# A nanobody at the surface of a RelE/ParE family toxin

The starting design is a nanobody (VHH) modelled against a RelE/ParE family toxin from a bacterial type II toxin-antitoxin system.

Target sequence: MGRKVVFRAAAERDLAKLYKDIKESRGEPTVAINYIRRIRSFCEGFAEFPERGMKRDDIRPGLRIIGFERRVAIAFTFDEERVRIGRIFYGGQDYEALLGARE

Starting nanobody: EVQLLESGGGEVQPGGSLRLSCAASGSIISGYDMSWYRQAPGKQREWVSTINSSGRIRYAESVKGRFTISRDNAKNTLYLQMSSLRAEDTAVYYCARFYDSEDYWGPEGQYWGQGTLVTVKP

The predicted pose of the binder on its target:
Amino acid sequence: MGRKVVFRAAAERDLAKLYKDIKESRGEPTVAINYIRRIRSFCEGFAEFPERGMKRDDIRPGLRIIGFERRVAIAFTFDEERVRIGRIFYGGQDYEALLGARE
Amino acid sequence: EVQLLESGGGEVQPGGSLRLSCAASGSIISGYDMSWYRQAPGKQREWVSTINSSGRIRYAESVKGRFTISRDNAKNTLYLQMSSLRAEDTAVYYCARFYDSEDYWGPEGQYWGQGTLVTVKP
């Protein structure tokens, strides 16, 4: 039985910002929305196979990071019931620092 | 404000046991995710175990079956009972508290202790 995939509020804000940035740079709402839909569809696949990406417990207990099309990094956790998408980073963001990585 | 103070480290022989304590002040630890981490000389910091706010417990595979995390909410203290210790368990052990909310996954919610040294003789 697959887990429920839930986008946390911060991830939803990340997606909204990404949508806005693509729409404004391209002038094409359809291009922007289709990209967001592909990211969401990719994340929905974690329902059956959540043990993906790199384990980054060194940053935060349970954290995993997985890339999407080399431009997006998705930070998530999961348990027996849910996959929680916590953040979605785009471009050259230093996501490790933004998530609180320590040396 | 929030302070975490580890104690209980020391030298032990392989196969031995130690109990680490983490006394918290400035905030209660119930209701938060509490973790143990460790860092061996020249290596990156490594997650060991977590007890979350609802009491669910997780362990790193390398310590599963040998270490037990627990907490005493009345004493505001987190514990790590270590047994069957091995040379590779030698490290400074840190207590950490993580804030988990819908809106925040970043550095400003993390609190760390100073660490306590555990040495397992080779």

Numbering runs sequentially along each chain and follows no antibody scheme. Every structure and outcome here comes from prediction, and none has been measured.

The binder meets the toxin with its CDR3 loop and the neighbouring framework and CDR2 surface. Binder Y37, W47, T50, R58 and F98 lie along the target loop from D57 to P61. Acidic CDR3 residues face target R8 and R13, while binder W105 rests against the target's strands. Binder P107, W112 and R45 sit by the target's C-terminal tail.

Each step makes one mutation in the reference, the best binder so far.

## The charged rim and the middle of CDR3

What does E to D at position 102, in CDR3, do? It is predicted to be neutral, and the reference stays. The shorter acid keeps the salt bridge with target R8, while its backbone hydrogen bond moves from target A10 to A9. Either length appears to fit.

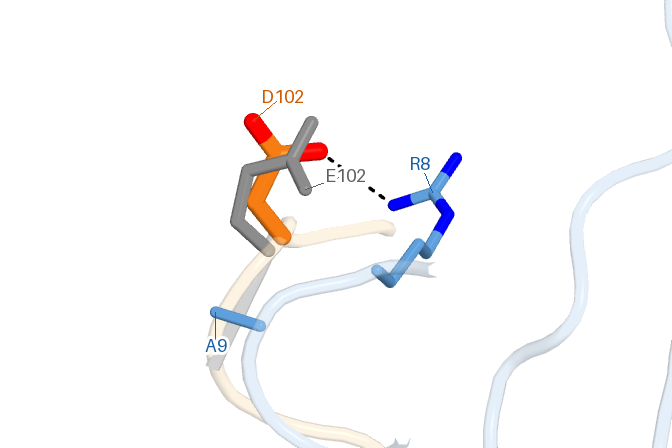
E to D at position 102 beside target R8 and A9, with the old side chain gray, the new one orange and target residues blue. These views use one predicted model apiece and draw its polar contacts as dashes; the text counts only contacts that most of the models share.

How does R to T at position 58, in CDR2, fare? It ranks about level with the reference and is not kept. Arginine forms a salt bridge with target D57, whereas threonine has no consistent partner, so that charge pair seems to add little.

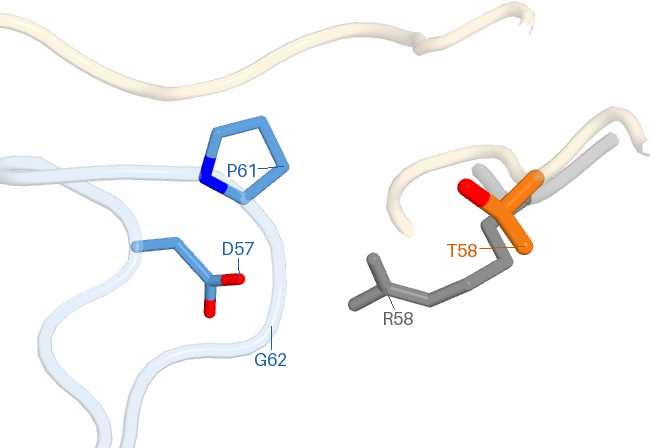
R to T at position 58, with target D57, P61 and G62.

What follows from Q to P at position 110, late in CDR3? The variant ranks lower. Glutamine only grazes target I59, L99, G100 and R102, yet with proline the binder cannot be placed reliably. Proline restricts the backbone and removes hydrogen-bond donors, which may disturb the loop's shape.

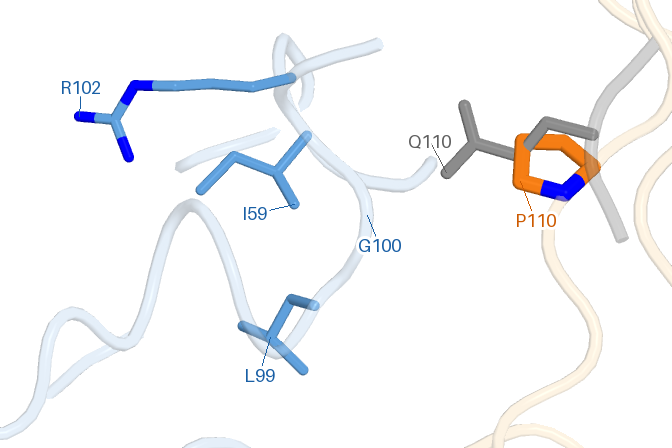
Q to P at position 110, with target I59, L99, G100 and R102.

Does D to N at position 100, in CDR3, change the ranking? It makes no clear difference, and aspartate stays. The uncharged amide gives up a salt bridge with target R8 and only brushes R8 and R60, suggesting that this charge is dispensable.

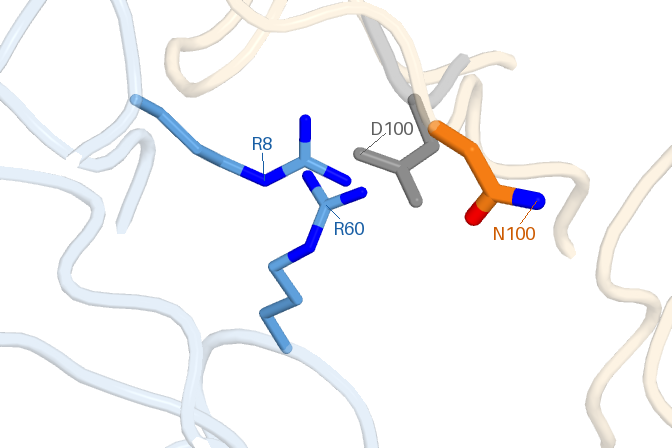
D to N at position 100, with target R8 and R60.

What happens with W to V at position 105, in the middle of CDR3? The result is far inferior by the score. Tryptophan lies against target R60, L63, A75, F76, T77, G86 and L99, a largely nonpolar pocket. The valine variant has no dependable modelled placement, probably because so small a side chain cannot fill that space.

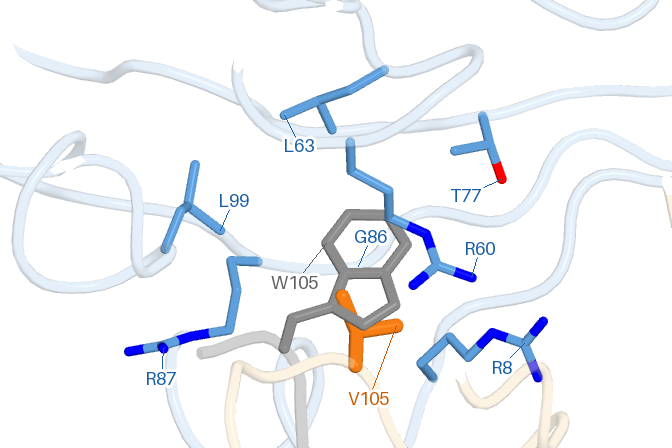
W to V at position 105, with target R8, R60, L63, T77, G86, R87 and L99.

Where does R to N at position 56, in CDR2, rank? It is about even with the reference, which stays. Arginine makes only glancing contact with target D79 and asparagine makes none that lasts, so there appears to be little to lose.

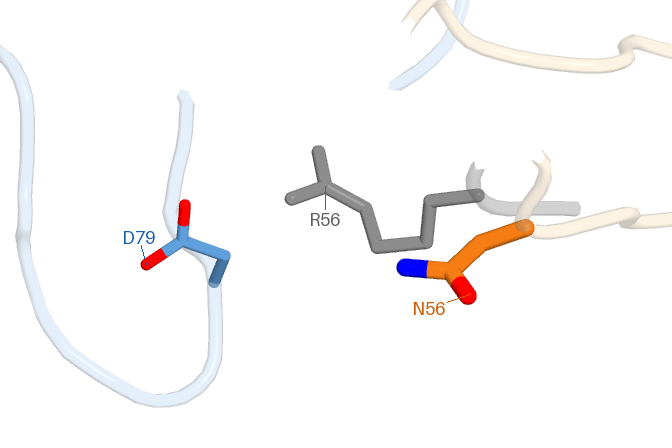
R to N at position 56, with target D79.

And D to E at position 100? This is predicted to be neutral and is not carried forward. The longer acid preserves the salt bridge with target R8. With aspartate, asparagine and glutamate ranking alike, the position looks tolerant of modest polar changes.

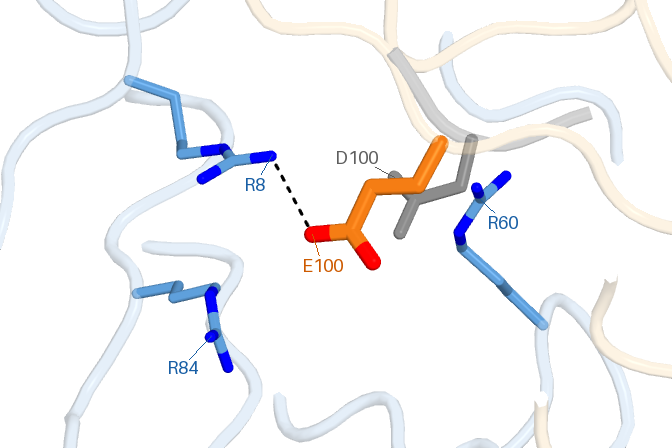
D to E at position 100, with target R8, R60 and R84.

## Around target R60 and P61

What is the effect of S to I at position 35, in CDR1? The variant ranks higher and becomes the reference. Serine scarcely reaches target P61, whereas isoleucine packs against its ring. A nonpolar side chain suits that hydrocarbon surface, and the gain seems to outweigh a lost hydrogen bond from the backbone of binder Y99 to target R60.

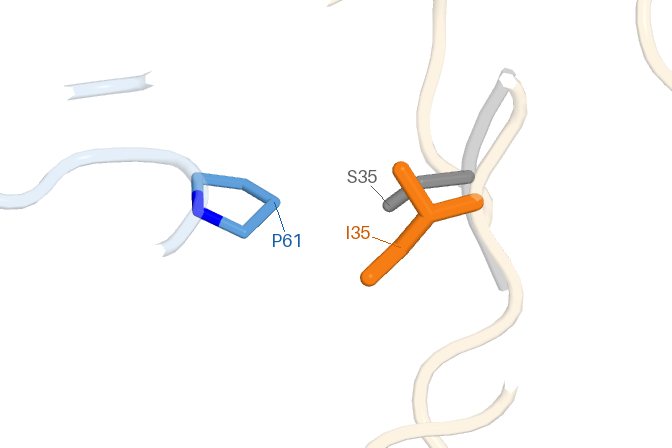
S to I at position 35, with target P61.

How does Y to D at position 99, in CDR3, compare? It is superior by the score, so D99 joins I35 in the reference. Both residues only skim target R60, so their own contacts do not explain the gain.

Elsewhere, the backbones of binder D100 and E102 gain hydrogen bonds to target R8. Backbone hydrogen bonds from binder E102 to target A10 and from binder D103 to target R13 are lost, as is the packing of binder W105 against target R87. The loop may settle differently, or the added acid may suit this arginine-rich surface.

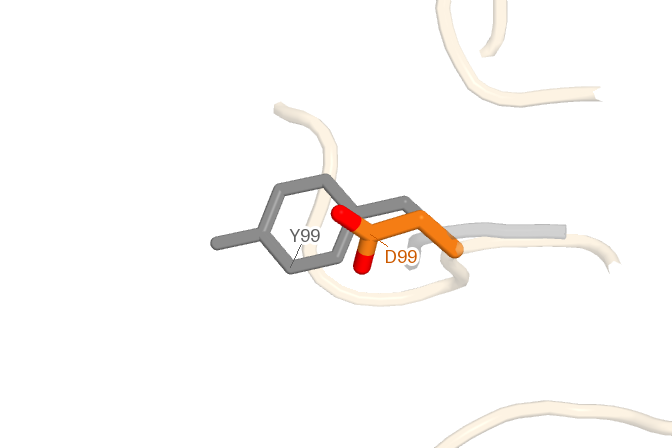
Y to D at position 99, with no target residue near enough to be drawn.

What does N to Y at position 52, in CDR2, bring? It is predicted to be deleterious. Asparagine has no lasting contact with the target, and tyrosine just reaches target P61 and G62. Such light contact offers no clear reason for the drop.

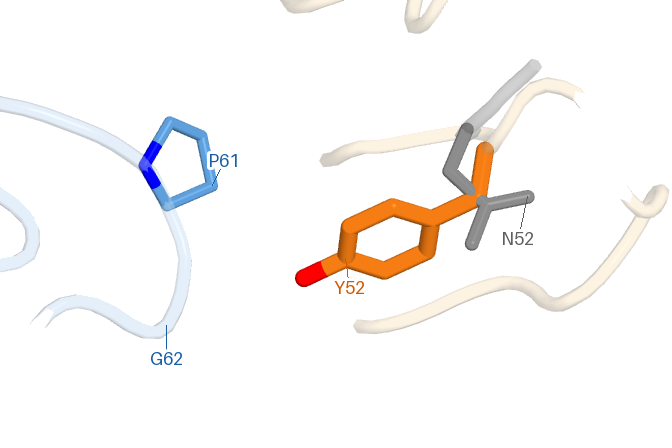
N to Y at position 52, with target P61 and G62.

## The pocket and its borders

How does the design respond to W to E at position 105? It ranks far lower. Tryptophan occupies the pocket and, in this reference, also touches target R8, while the glutamate variant yields no trustworthy arrangement of the complex. Losing the ring probably matters, as with valine, and burying a charge among nonpolar groups would add to the cost.

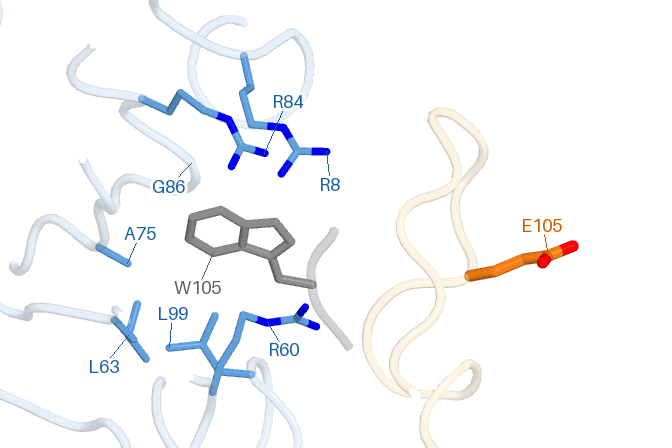
W to E at position 105, laid onto the earlier design's pose, with target R8, R60, L63, A75, R84, G86 and L99.

What about W to F at position 105? It is inferior by the score, though the drop is smaller than with valine or glutamate. Phenylalanine retains most of the pocket contacts, losing target F76 and adding R87, and the backbone of binder S101 gains a hydrogen bond to target R8. The three replacements suggest that an aromatic ring suits the pocket and that tryptophan's larger one fills it best.

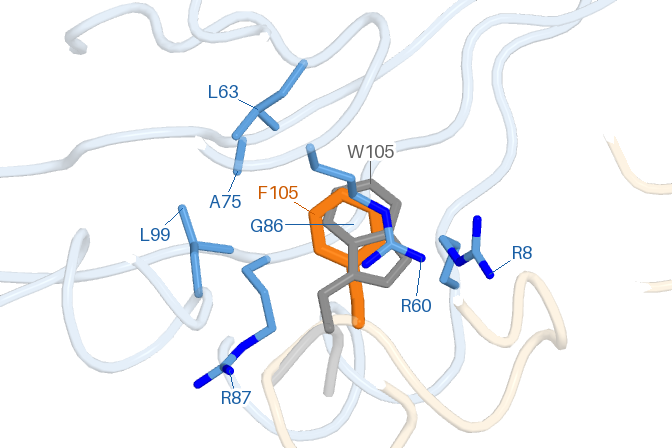
W to F at position 105, with target R8, R60, L63, A75, G86, R87 and L99.

What comes of G to I at the neighbouring position 106? It is predicted to be strongly deleterious. Glycine sits lightly against target R60, L98, L99 and G100, and with isoleucine the binder's placement becomes uncertain. There may be no room for a bulky side chain, or the loop may need backbone angles that favor glycine.

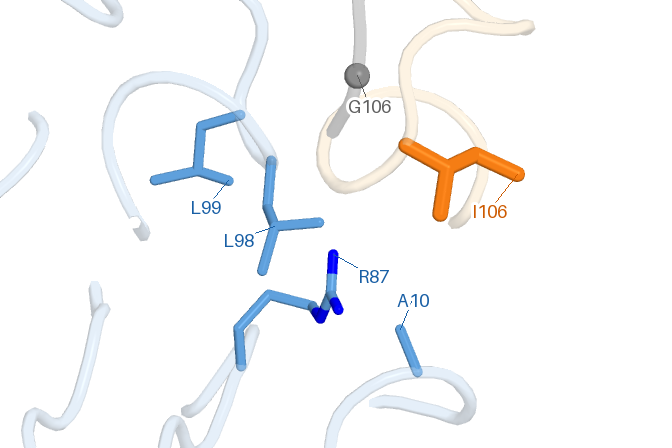
G to I at position 106, with target A10, R87, L98 and L99.

Where does D to G at position 103, in CDR3, leave the design? It ranks lower. Aspartate forms a salt bridge with target R13 and a hydrogen bond to the backbone of target A10, while glycine offers only a backbone hydrogen bond to R13.

Binder R58 also loses its salt bridge with target D57, binder E102 loses its backbone bond to target R8, and binder W105 trades target R8 for R87. The aspartate plausibly helps hold CDR3 against the start of the target helix.

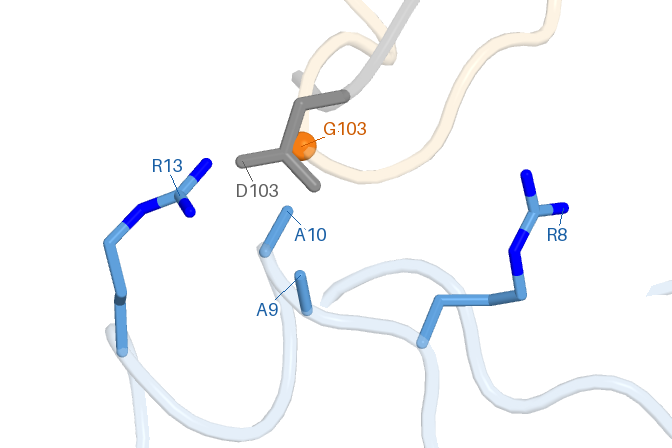
D to G at position 103, with target R8, A9, A10 and R13.

How does G to M at position 106 turn out? It is far inferior by the score. In place of glycine's light contacts, methionine grazes target R87 and L98. Binder W105 gains contact with target R87, and binder E102 loses its backbone bond to target R8. A flexible side chain thus fares poorly, like the branched one, again suggesting limited space or a need for glycine's backbone freedom.

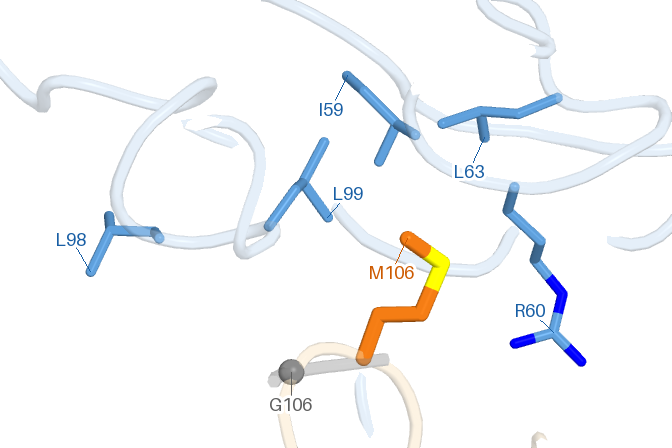
G to M at position 106, with target I59, R60, L63, L98 and L99.

What does D to W at position 103 do? It is predicted to be deleterious. Tryptophan rests on target A9 and makes a backbone hydrogen bond to target R13, but the salt bridge is gone. Binder S101 gains a hydrogen bond to target R8, and binder E102 bonds to target A9, while the E102 backbone and binder W105 lose their contacts with R8. Both small and large replacements rank below aspartate, so the missing acid is the likely cause.

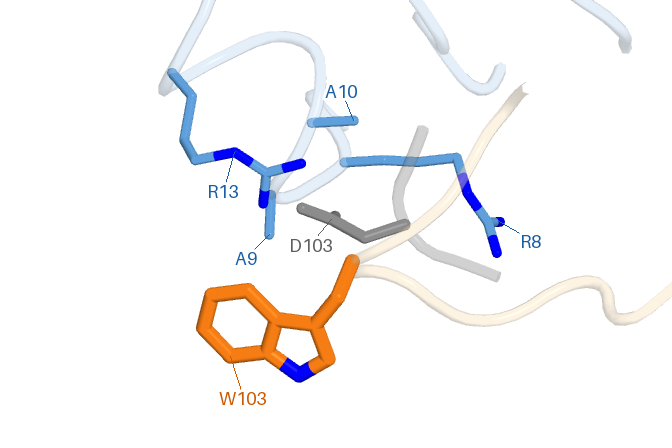
D to W at position 103, with target R8, A9, A10 and R13.

## The flanks of CDR3 and the edge of CDR2

How does Q to D at position 110 fare? It ranks lower. Glutamine lightly touches target I59, R60, L99 and G100, whereas aspartate forms a salt bridge with R60. Meanwhile, binder T50 loses its packing against target P61, and binder R58 its salt bridge with target D57. Together with the proline result, this suggests that glutamine supports a seating of the binder that a new charge pair cannot replace.

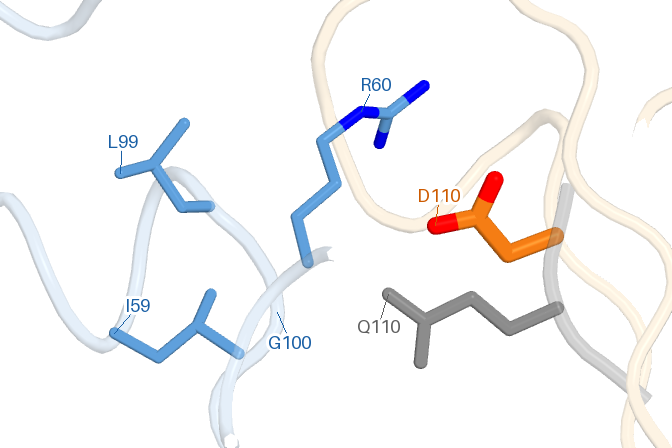
Q to D at position 110, with target I59, R60, L99 and G100.

What follows from Y to G at position 104, in CDR3? It is predicted to be beneficial and enters the reference. Tyrosine lies against target A10 and R87 and hydrogen-bonds to target R13. Glycine keeps only the existing backbone hydrogen bond to R87, and binder T50 loses its packing against target P61. These losses do not explain the gain, although a more flexible backbone might help neighbouring W105 settle into the pocket.

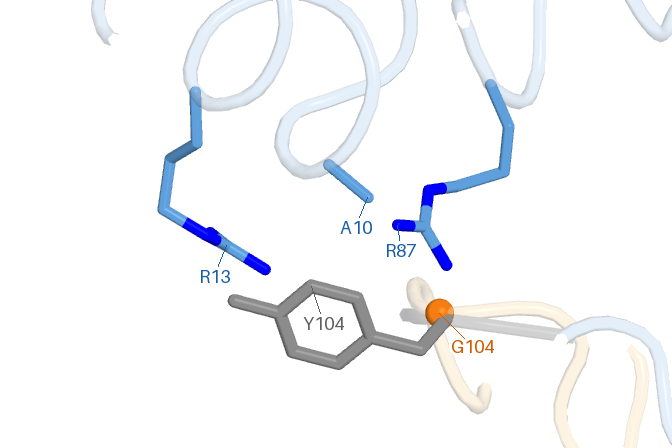
Y to G at position 104, with target A10, R13 and R87.

What does N to Y at position 52 do in this reference? It is inferior by the score, as before. Tyrosine again only brushes target P61 and G62, where asparagine has no regular contact.

Binder T50 regains target P61, the backbone of binder D99 bonds to target R60, and binder D100 switches its salt bridge from target R84 to R8. Binder E102 and G104 lose their backbone bonds to target R8 and R87, respectively. No single cause stands out, but asparagine is preferred in both backgrounds.

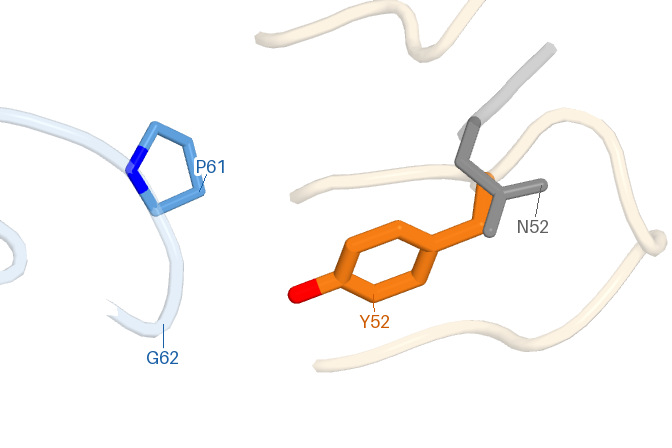
N to Y at position 52, beside target P61 and G62.

## The whole interface

The best design combines S to I at position 35, Y to D at position 99 and Y to G at position 104. It ranks far higher than the start, and its interface is predicted with moderate confidence.

Final nanobody: EVQLLESGGGEVQPGGSLRLSCAASGSIISGYDMIWYRQAPGKQREWVSTINSSGRIRYAESVKGRFTISRDNAKNTLYLQMSSLRAEDTAVYYCARFDDSEDGWGPEGQYWGQGTLVTVKP

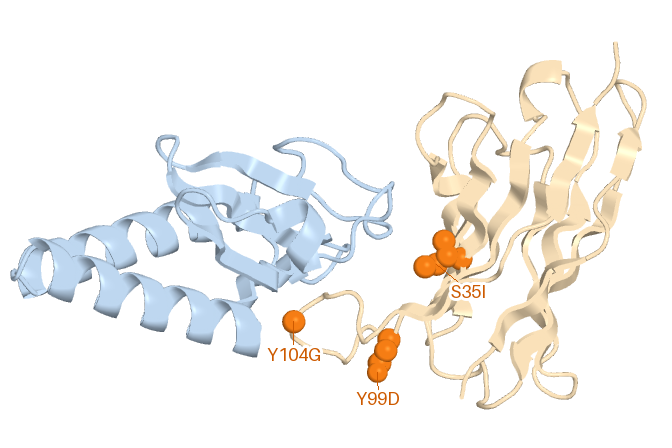
The final complex, with the target pale blue, the binder pale orange and the side chains that differ from the start as orange spheres.

The predictions favor a binder built around tryptophan at position 105, filling the pocket lined by target L63, A75 and L99, with glycine on either side at 104 and 106. They also favor aspartate at 103 to pair with target R13, and a nonpolar isoleucine at 35, which joins binder W47 and F98 around target P61. Glutamine is preferred at 110, where it hydrogen-bonds to the backbone of target L99 in the final model. Aspartate outranks tyrosine at 99, for less certain reasons.

Binder positions 56, 58, 100 and 102 tolerate the polar mutations tried. The predictions argue against a smaller or charged residue at 105, bulk at 106, loss of the acid at 103, proline or aspartate at 110, and tyrosine at 52. On this target they appear to reward a well-seated CDR3 more than added contacts alone.